Designing a minibinder against a DUF4280 domain-containing protein from Bacteroidota

Target sequence: MPKYLTEKTILRCSCSITPGALEVTSQMFYIINGLKVATASDNKPIVNIPCFGNCMQCSPLQPCIPIPLTWEKLSTHFDVNGSKCLTQNSYIRCARGGIISILFVAQETTEEDA

Starting binder sequence: PTPAEVFRRLMIEAAGGSRRRLRRIAKRGYRENRAQYRFVRRYARENPEEAEAVQPQLDQARENMEVARQVIEAADQ

Predicted starting complex, target first:
Amino acid sequence: MPKYLTEKTILRCSCSITPGALEVTSQMFYIINGLKVATASDNKPIVNIPCFGNCMQCSPLQPCIPIPLTWEKLSTHFDVNGSKCLTQNSYIRCARGGIISILFVAQETTEEDA
Amino acid sequence: PTPAEVFRRLMIEAAGGSRRRLRRIAKRGYRENRAQYRFVRRYARENPEEAEAVQPQLDQARENMEVARQVIEAADQ
């Protein structure tokens, strides 16, 4: 069963070796171990989806500026404020060709999407 | 683990046991994180309502720069 994602989840883009951390701004009331639960609305470039340092496939010598599309493989059982929660299986494609996926889940508990 | 600890591991893995490649990867990583730091800092100044939300990203870029610097120093020994 995949675990729910929260802020501080470590993300990786397939086009970079510099990881980043997910930031949650979509809501502040649903908390797991002191961390805000992430939803599909947490998809804004720079704010929610960090820069990943570089992009090996898309750009030469400038910082990664992510262009996130839509979160995929969302929770089937739980949503917050009309947005589906994210899980360990979730990923988001970048318009520049990368796939941004979950490297490490920040919440270590049993809060899982059944 | 922290993003900085993960970054260190990923650089070492990418170097494949070569100290020369590791030094090269770390120098590039330093420059890229410095550029990211400068870019996100400007973004926060231009978007003050998002400044708090992006502050962890600034801190992480600075930590990644320090990790890269440590890797460069180790590779130079």

Every structure and outcome described here is a computed prediction, with nothing measured in the lab.

1. Problem: The starting binder is our first reference, the best design so far. Its Pro3 rests on the target's Ile10, while Gly29 has no steady contact. What happens with Pro3 to Leu and Gly29 to Glu? Solution: Predicted affinity holds level, and the reference stays. Leu3 extends to the target's Pro19 and Gly20, and Glu29 meets Ile17 and hydrogen-bonds to Thr18 and Asn54. Meanwhile, the binder's Gln36, Phe39 and Tyr43 each lose a contact, which may cancel the benefit.

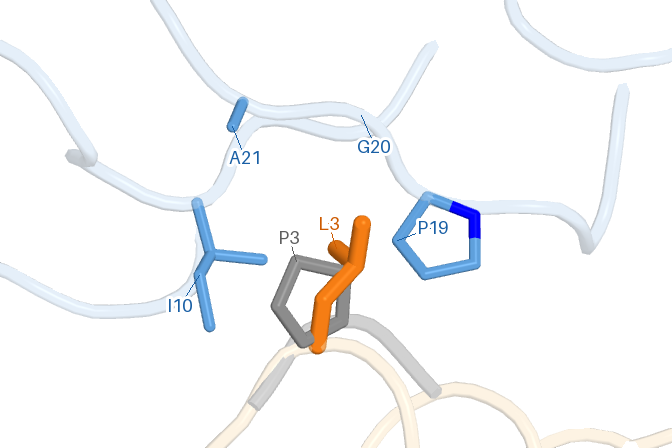
Pro3 to Leu near the target's Ile10, Pro19 and Gly20, with the old side chain gray, the new one orange and target residues blue. The close-ups each come from a single predicted structure, whose polar contacts are dashed; only those that persist from model to model count as bonds in the text.

2. Problem: The binder's Glu50 lies against the target's Val47, while Gly29 and Ala74 have no steady partners. How do Gly29 to Glu, Glu50 to Tyr and Ala74 to Glu fare? Solution: Computed binding goes down. Glu29 makes the same contacts as before, Tyr50 adds the target's Lys44, and Glu74 finds no partner. These contacts do not explain the decline.

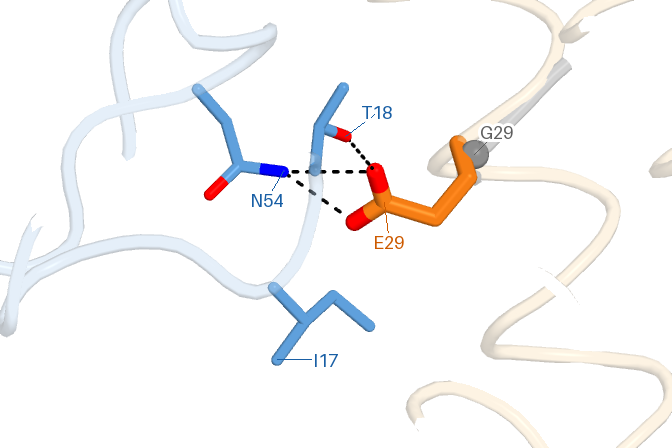
Gly29 to Glu, with the target's Ile17, Thr18 and Asn54.

3. Problem: On the binder's second helix, Phe39 sits among the target's Ile46, Cys51, Pro63 and Ile65. Ile25 only grazes the target's Ile17, as Ala35 does Pro63. What comes of Ile25 to Phe, Ala35 to Phe and Phe39 to Leu? Solution: A large predicted loss follows. Phe35 reaches Pro63, but Phe25 has no steady contact and Leu39 merely brushes the hydrophobic patch that the ring covered. Leucine may be too small to fill it, though the three replacements cannot be separated.

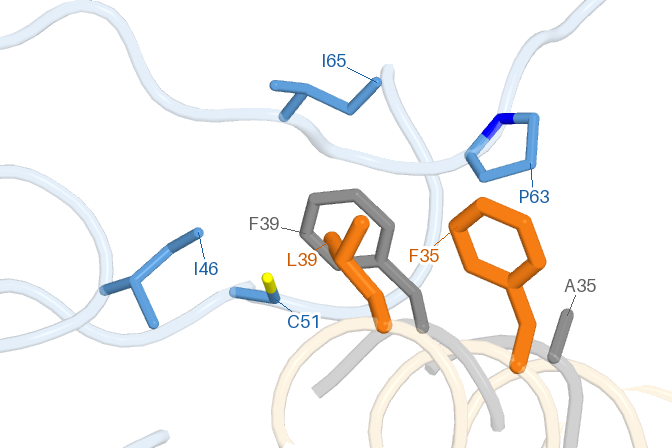
Phe39 to Leu and Ala35 to Phe, with the target's Ile46, Cys51, Pro63 and Ile65.

4. Problem: The binder's Leu10 touches the target's Ile17. Gln57, on the third helix, hydrogen-bonds to the target backbone at Ile46 and Cys51 and leans on Pro50. What do Leu10 to Phe and Gln57 to Glu do? Solution: By the model, this variant is far less likely to bind, and its position on the target is uncertain. Glutamine can both donate and accept hydrogen bonds, whereas charged glutamate only accepts, so the backbone pairing may fail. The bulk of Phe10 could also contribute.

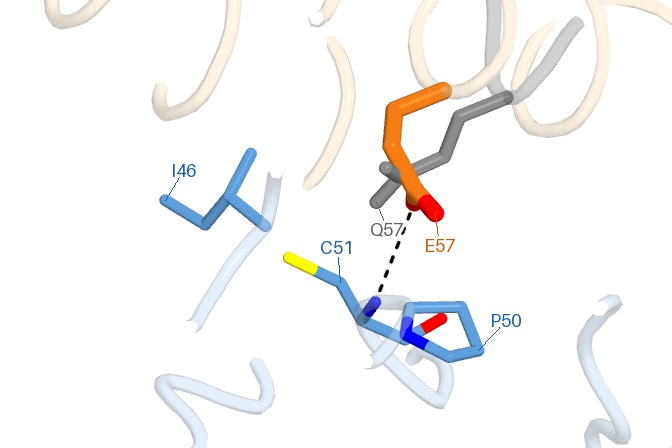
Gln57 to Glu, with the target's Ile46, Pro50 and Cys51.

5. Problem: The binder's Gln36 lies against the target's Cys51 and hydrogen-bonds to the backbone there and at Gly53. What if Gln36 to Leu accompanies Leu10 to Gln, beside the target's Ile17? Solution: Predicted affinity falls sharply. Leu36 touches the target's Cys51, Phe52 and Pro63, but its side chain cannot form hydrogen bonds, and Gln10 only skims its neighbors. Extra hydrophobic contact seems a poor substitute for the backbone bonds, although either replacement could be responsible.

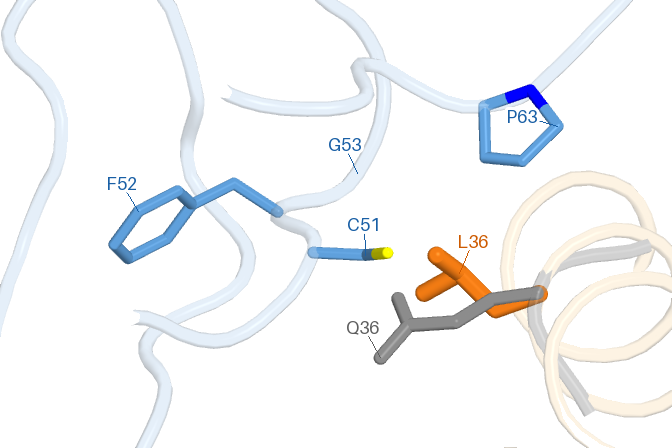
Gln36 to Leu, with the target's Cys51, Phe52, Gly53 and Pro63.

6. Problem: The binder's Phe7 covers the target's Thr18 and Pro19, Phe39 fills the patch around Ile46, and Glu50 meets Val47. What is the effect of Phe7 to Gln, Phe39 to Val and Glu50 to Val? Solution: Computed binding drops steeply, and no reliable bound arrangement emerges. Removing two aromatic rings at once probably strips away much of the buried hydrophobic surface.

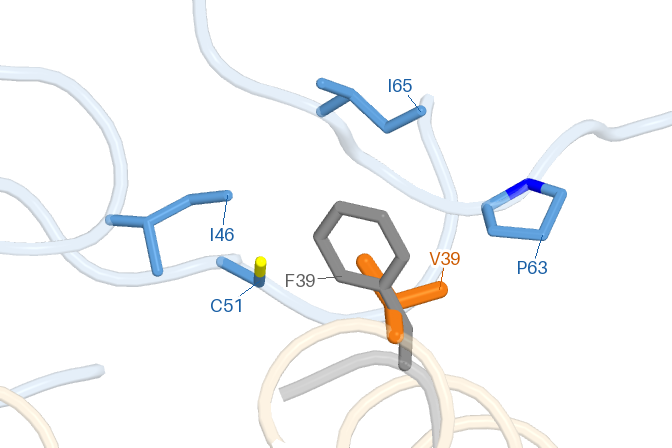
Phe39 to Val, with the target's Ile46, Cys51, Pro63 and Ile65.

7. Problem: The reference still has Pro3 on the target's Ile10 and Glu50 on its Val47. How does Pro3 to Leu combine with Glu50 to Tyr? Solution: The pair brings a predicted gain and becomes the new reference. Leu3 lies across the target's Pro19, Gly20 and Ala21, while Tyr50 spans Lys44 and Val47. The binder's Val6 and Leu10 also pick up contacts. Broader nonpolar coverage is a plausible reason. Each replacement appeared earlier alongside Gly29 to Glu without a gain, hinting that Glu29 carries a cost.

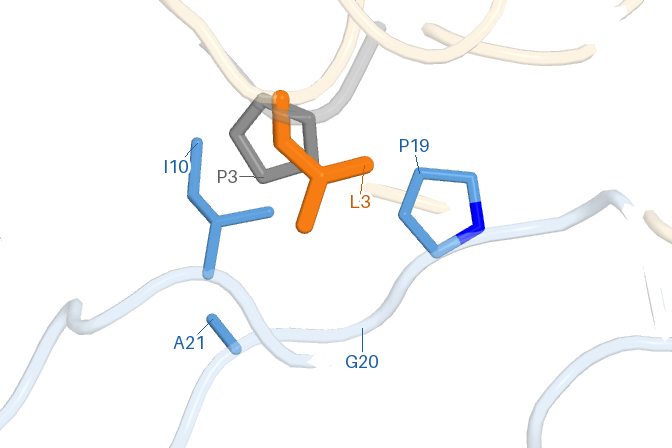
Pro3 to Leu, with the target's Ile10, Pro19, Gly20 and Ala21.

8. Problem: The binder's Leu10 now touches the target's Ile17 and Pro19, Phe39 occupies its usual patch, and Ala53 grazes Glu23, Thr25 and Val47. Where do Leu10 to Lys, Phe39 to Thr and Ala53 to Ser lead? Solution: Predicted affinity falls a long way. Thr39 keeps only the target's Ile65, Lys10 brings a positive charge close to the target's Arg12, and Ser53 just brushes Glu23. An underfilled patch and charge repulsion are both likely contributors.

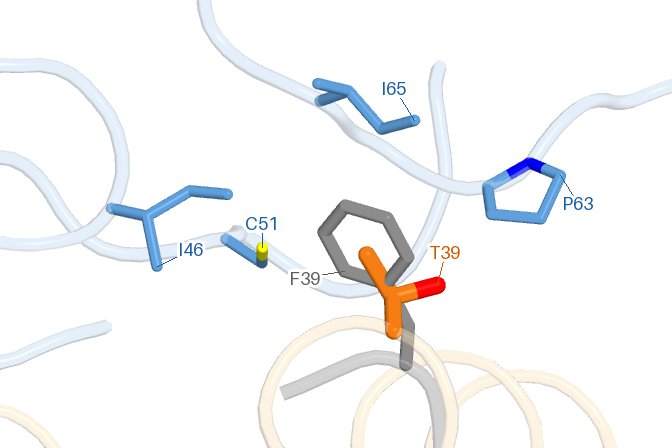
Phe39 to Thr, with the target's Ile46, Cys51, Pro63 and Ile65.

9. Problem: The binder's Leu10 sits on the target's Ile17 and Pro19, Asn33 hardly reaches Thr18, and Ala53 is only loosely near Glu23. What about Leu10 to Asn, Asn33 to Gln and Ala53 to Thr? Solution: Computed binding goes up, and all three are carried into the new reference. Asn10 stays against Ile17 and hydrogen-bonds to its backbone, the longer Gln33 bonds to Thr18, and Thr53 settles against Glu23. A few first-helix contacts are lost, but well-placed polar groups may more than compensate. No single replacement can claim the credit.

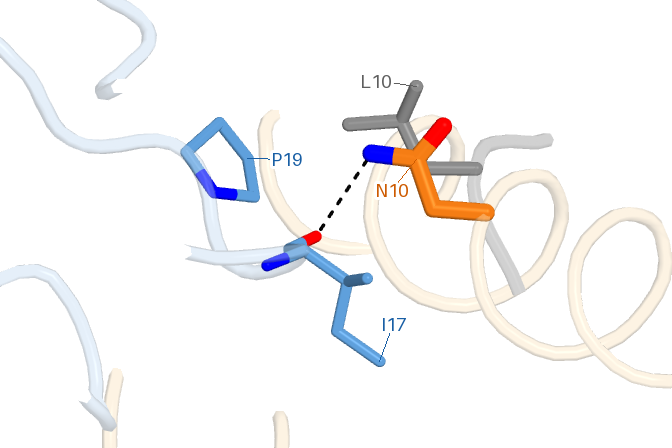
Leu10 to Asn, with the target's Ile17 and Pro19.

10. Problem: The binder's Pro1 touches the target's Phe104, Asn10 bonds to the Ile17 backbone, and Tyr50 rests on Val47. What follows from Pro1 to Val, Asn10 to Asp and Tyr50 to Ala? Solution: The result is a predicted loss. Val1 keeps Phe104, and Asp10 forms a salt bridge with the target's Arg12 but gives up the backbone bond. Ala50 scarcely reaches Val47, and the binder's Gln33 lets go of Thr18. An exposed salt bridge may be worth less than what it displaces.

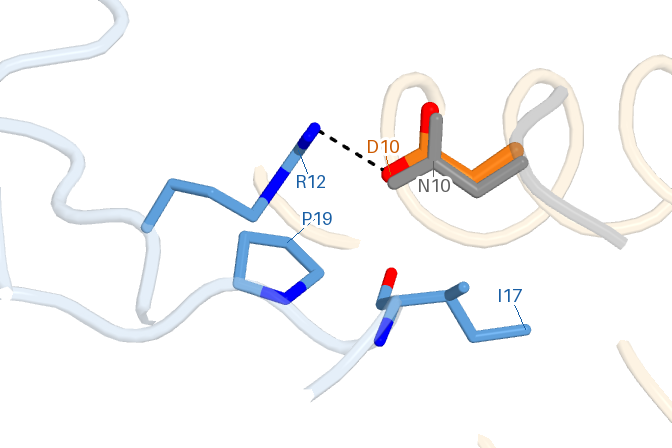
Asn10 to Asp, with the target's Arg12, Ile17 and Pro19.

11. Problem: The binder's Val6 nestles against the target's Pro19 and Leu103, and Gln57 bonds to the backbone at Ile46 and Cys51. How does the design respond to Val6 to Glu and Gln57 to Phe? Solution: It is much less likely to bind, by the model, which cannot place it with confidence. Phenylalanine cannot supply the glutamine's hydrogen bonds, and glutamate would put a charge against nonpolar neighbors. Either could unseat the binder.

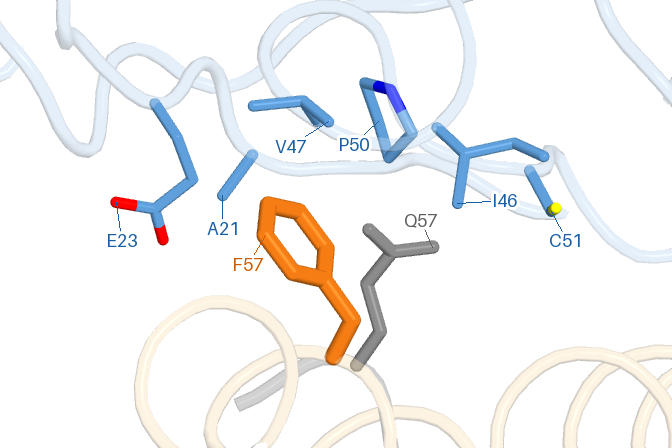
Gln57 to Phe, laid onto the earlier design's pose, with the target's Ile46, Pro50 and Cys51.

12. Problem: The binder's Glu32 touches the target's Asn54, and Thr53 touches Glu23. What do Glu32 to Gly and Thr53 to Ile change? Solution: Predicted affinity is about the same, so the reference stands. Ile53 keeps Glu23, while Gly32 nearly loses Asn54, which instead bonds to the backbone of the binder's Arg28. The bond from Gln33 to the target's Thr18 disappears. Neither the Glu32 side chain nor the Thr53 hydroxyl appears essential.

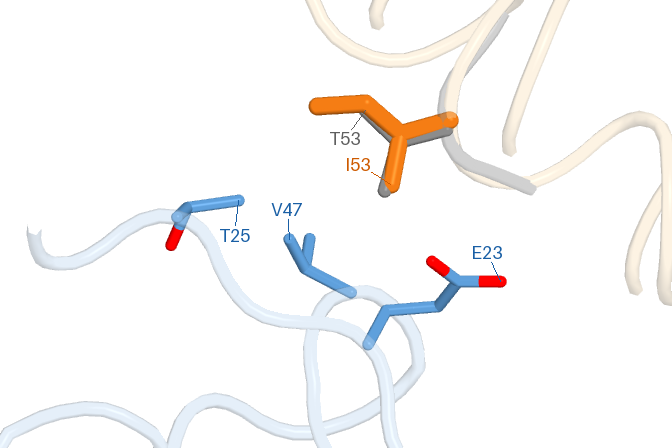
Thr53 to Ile, with the target's Glu23, Thr25 and Val47.

13. Problem: The binder's Thr2 has no steady partner, while Phe39 and Val54 both press on the target's Ile46. What happens with Thr2 to Ser, Phe39 to Ser and Val54 to Gln? Solution: The predicted loss is large, and the binding position becomes uncertain. Two hydrophobic neighbors of Ile46 turn polar together, and serine is probably far too small to cover the surface under the ring.

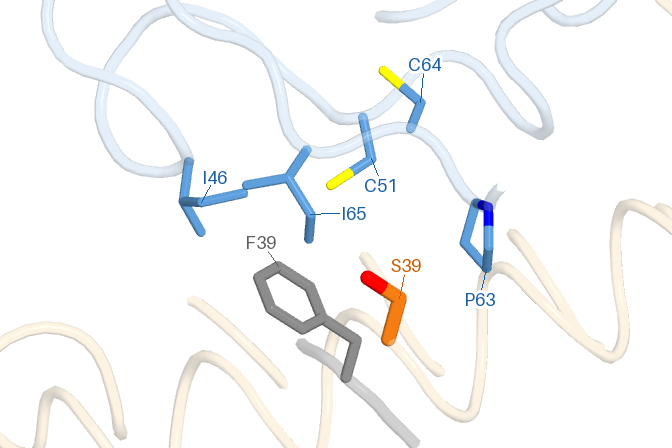
Phe39 to Ser, with the target's Ile46, Cys51, Pro63 and Ile65.

14. Problem: The binder's Gln36 bonds to the target backbone at Gly53, and Gln57 does so at Ile46 and Cys51. How do Gln36 to Leu and Gln57 to Lys perform? Solution: Computed binding goes down sharply. Leu36 touches Cys51 without a hydrogen bond, and Lys57, whose side chain can only donate, keeps just the bond to Ile46. The binder's Thr53 and Val54 lose contacts too. This target loop seems to favor the two-way bonding of an amide.

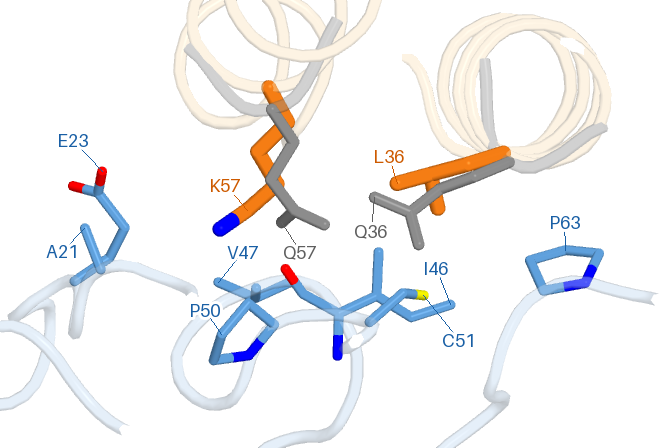
Gln57 to Lys and Gln36 to Leu, with the target's Ile46, Pro50, Cys51 and Pro63.

15. Problem: The binder's Glu32, Tyr50 and Thr53 touch the target's Asn54, Val47 and Glu23, respectively. What results from Glu32 to Ser, Tyr50 to Asp and Thr53 to Ala? Solution: Computed binding is essentially unchanged, and none is carried forward. Asp50 still meets Val47, while Ser32 and Ala53 make only glancing contact. The binder's Gln33 loses its bond, but Leu3 and Phe7 regain the target's Ala21 and Pro19. The three replaced positions look adaptable, and a ring at position 50 is apparently optional.

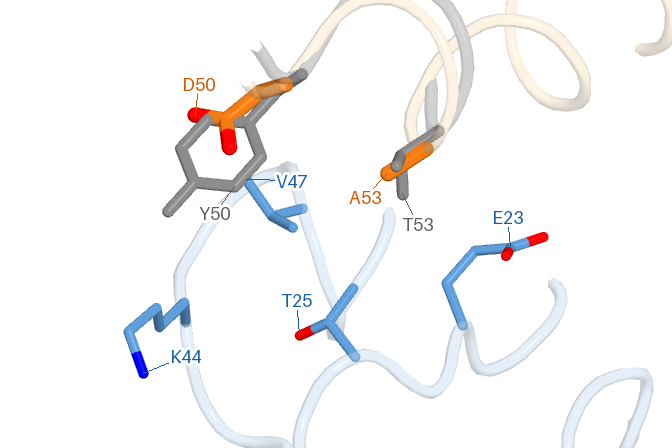
Thr53 to Ala and Tyr50 to Asp, with the target's Glu23, Thr25, Lys44 and Val47.

16. Problem: The binder's Gln33 hydrogen-bonds to the target's Thr18, and Tyr50 lies on Val47. What do Gln33 to Phe and Tyr50 to Met bring? Solution: Predicted affinity falls steeply, leaving no trustworthy model of the complex. Other variants lose the Thr18 bond without an overall cost, so that alone is an unlikely explanation. A bulky ring at position 33 may crowd the interface, though Met50 cannot be ruled out.

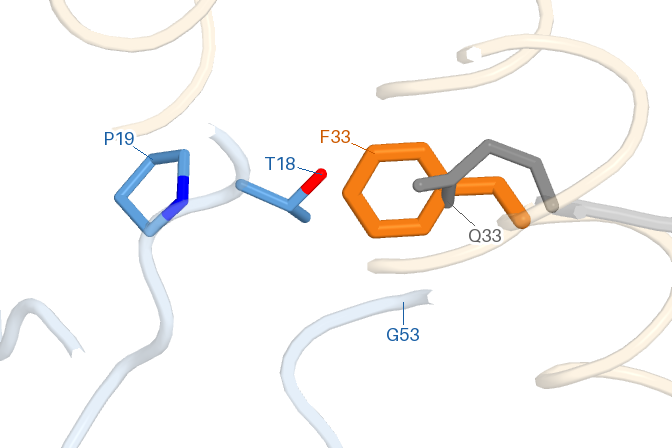
Gln33 to Phe, with the target's Thr18, Pro19 and Gly53.

17. Problem: The binder's Leu3 spans the target's Ile10, Pro19 and Gly20, while Gln36 touches Cys51 and bonds to the Gly53 backbone. What is the outcome of Leu3 to Val and Gln36 to Tyr? Solution: By the model, binding becomes far less likely. Val3 no longer reaches Ile10, and Tyr36 bonds to the backbone of Cys51 instead of Gly53. The binder's Asn10, Gln33 and Thr53 each lose a contact, suggesting that the larger ring may shift how the helices sit.

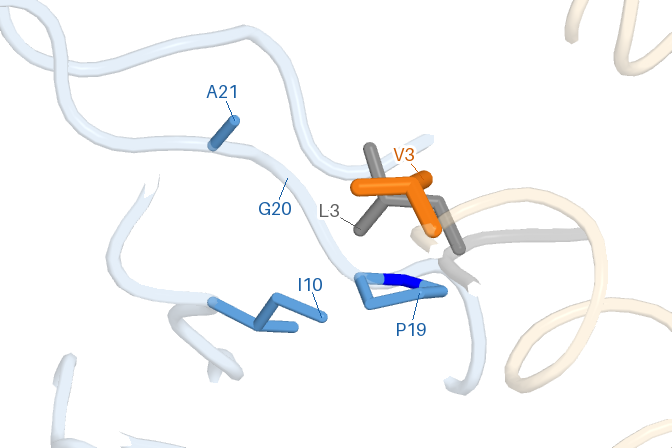
Leu3 to Val, with the target's Ile10, Pro19, Gly20 and Ala21.

18. Problem: The binder's Leu3 lies by the target's Ile10 and Pro19, Phe39 fills the patch around Ile46, and Thr53 meets Glu23. How do Leu3 to Lys, Phe39 to Tyr and Thr53 to Ile work together? Solution: They produce a large predicted loss. All three keep the same target partners, so the contacts offer no explanation. Ile53 was tolerated in variant 12, which points toward the other two: a hydroxyl or a charge may be costly against these nonpolar surfaces.

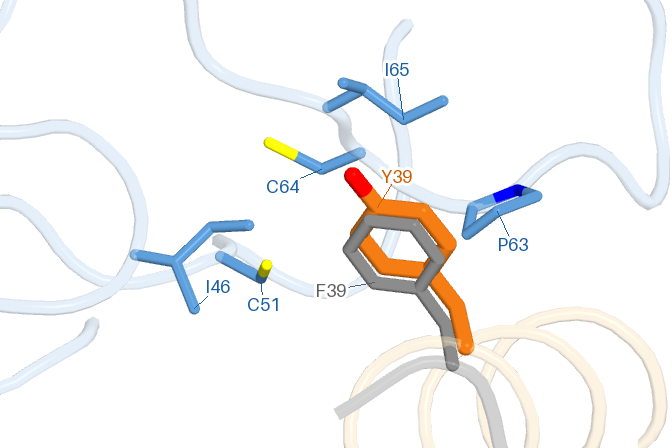
Phe39 to Tyr, with the target's Ile46, Cys51, Pro63 and Ile65.

19. Problem: The binder's Ala4 has no steady target contact, and Glu32 rests on the target's Asn54. What do Ala4 to Ser and Glu32 to Ser do? Solution: Predicted affinity stays about level, and the reference is kept. Ser4 remains unengaged, and Ser32 only brushes the target's Gly53 and Asn54. The binder's Phe7 regains Pro19 as Gln33 releases Thr18. Once again, position 32 seems to contribute little.

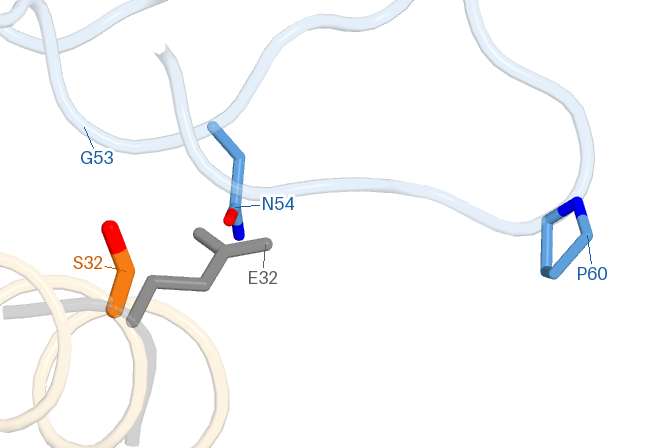
Glu32 to Ser, with the target's Gly53, Asn54 and Pro60.

The best design overall is variant 9, carrying Pro3 to Leu, Leu10 to Asn, Asn33 to Gln, Glu50 to Tyr and Ala53 to Thr. Its predicted binding is far better than that of the starting binder, and its interface is modelled with confidence.

Final binder sequence: PTLAEVFRRNMIEAAGGSRRRLRRIAKRGYREQRAQYRFVRRYARENPEYAETVQPQLDQARENMEVARQVIEAADQ

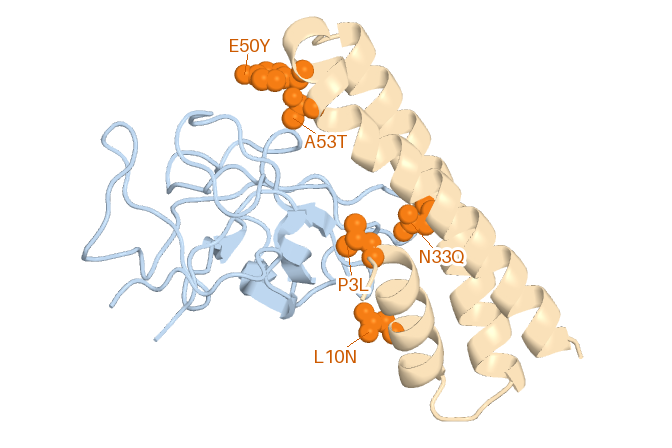
The final complex, with the target pale blue, the binder pale orange and the side chains that differ from the start as orange spheres.

So what does this target want? The predictions favor a binder with phenylalanine at position 39, covering the target's Ile46, Cys51, Pro63 and Ile65, supported by Tyr43 and Val54. They also favor glutamines at binder positions 36 and 57, bonding to the backbone of the neighboring target loop. Every variant that alters one of these three positions suffers a large predicted loss, though always with other replacements present.

On the binder's first helix, the predictions favor hydrophobic Leu3, Val6 and Phe7 around the target's Pro19, with a small neutral amide at position 10 for the Ile17 backbone. Gln33 suits the target's Thr18, although its bond is dispensable. Binder positions 32, 50 and 53 allow more freedom.

The changes to avoid, by the model, are shrinking Phe39 or making it polar, and replacing either backbone-binding glutamine. With less certainty, the same goes for charges at binder positions 3, 6, 10 and 29 and a bulky ring at 33. New contacts alone do not assure a predicted gain.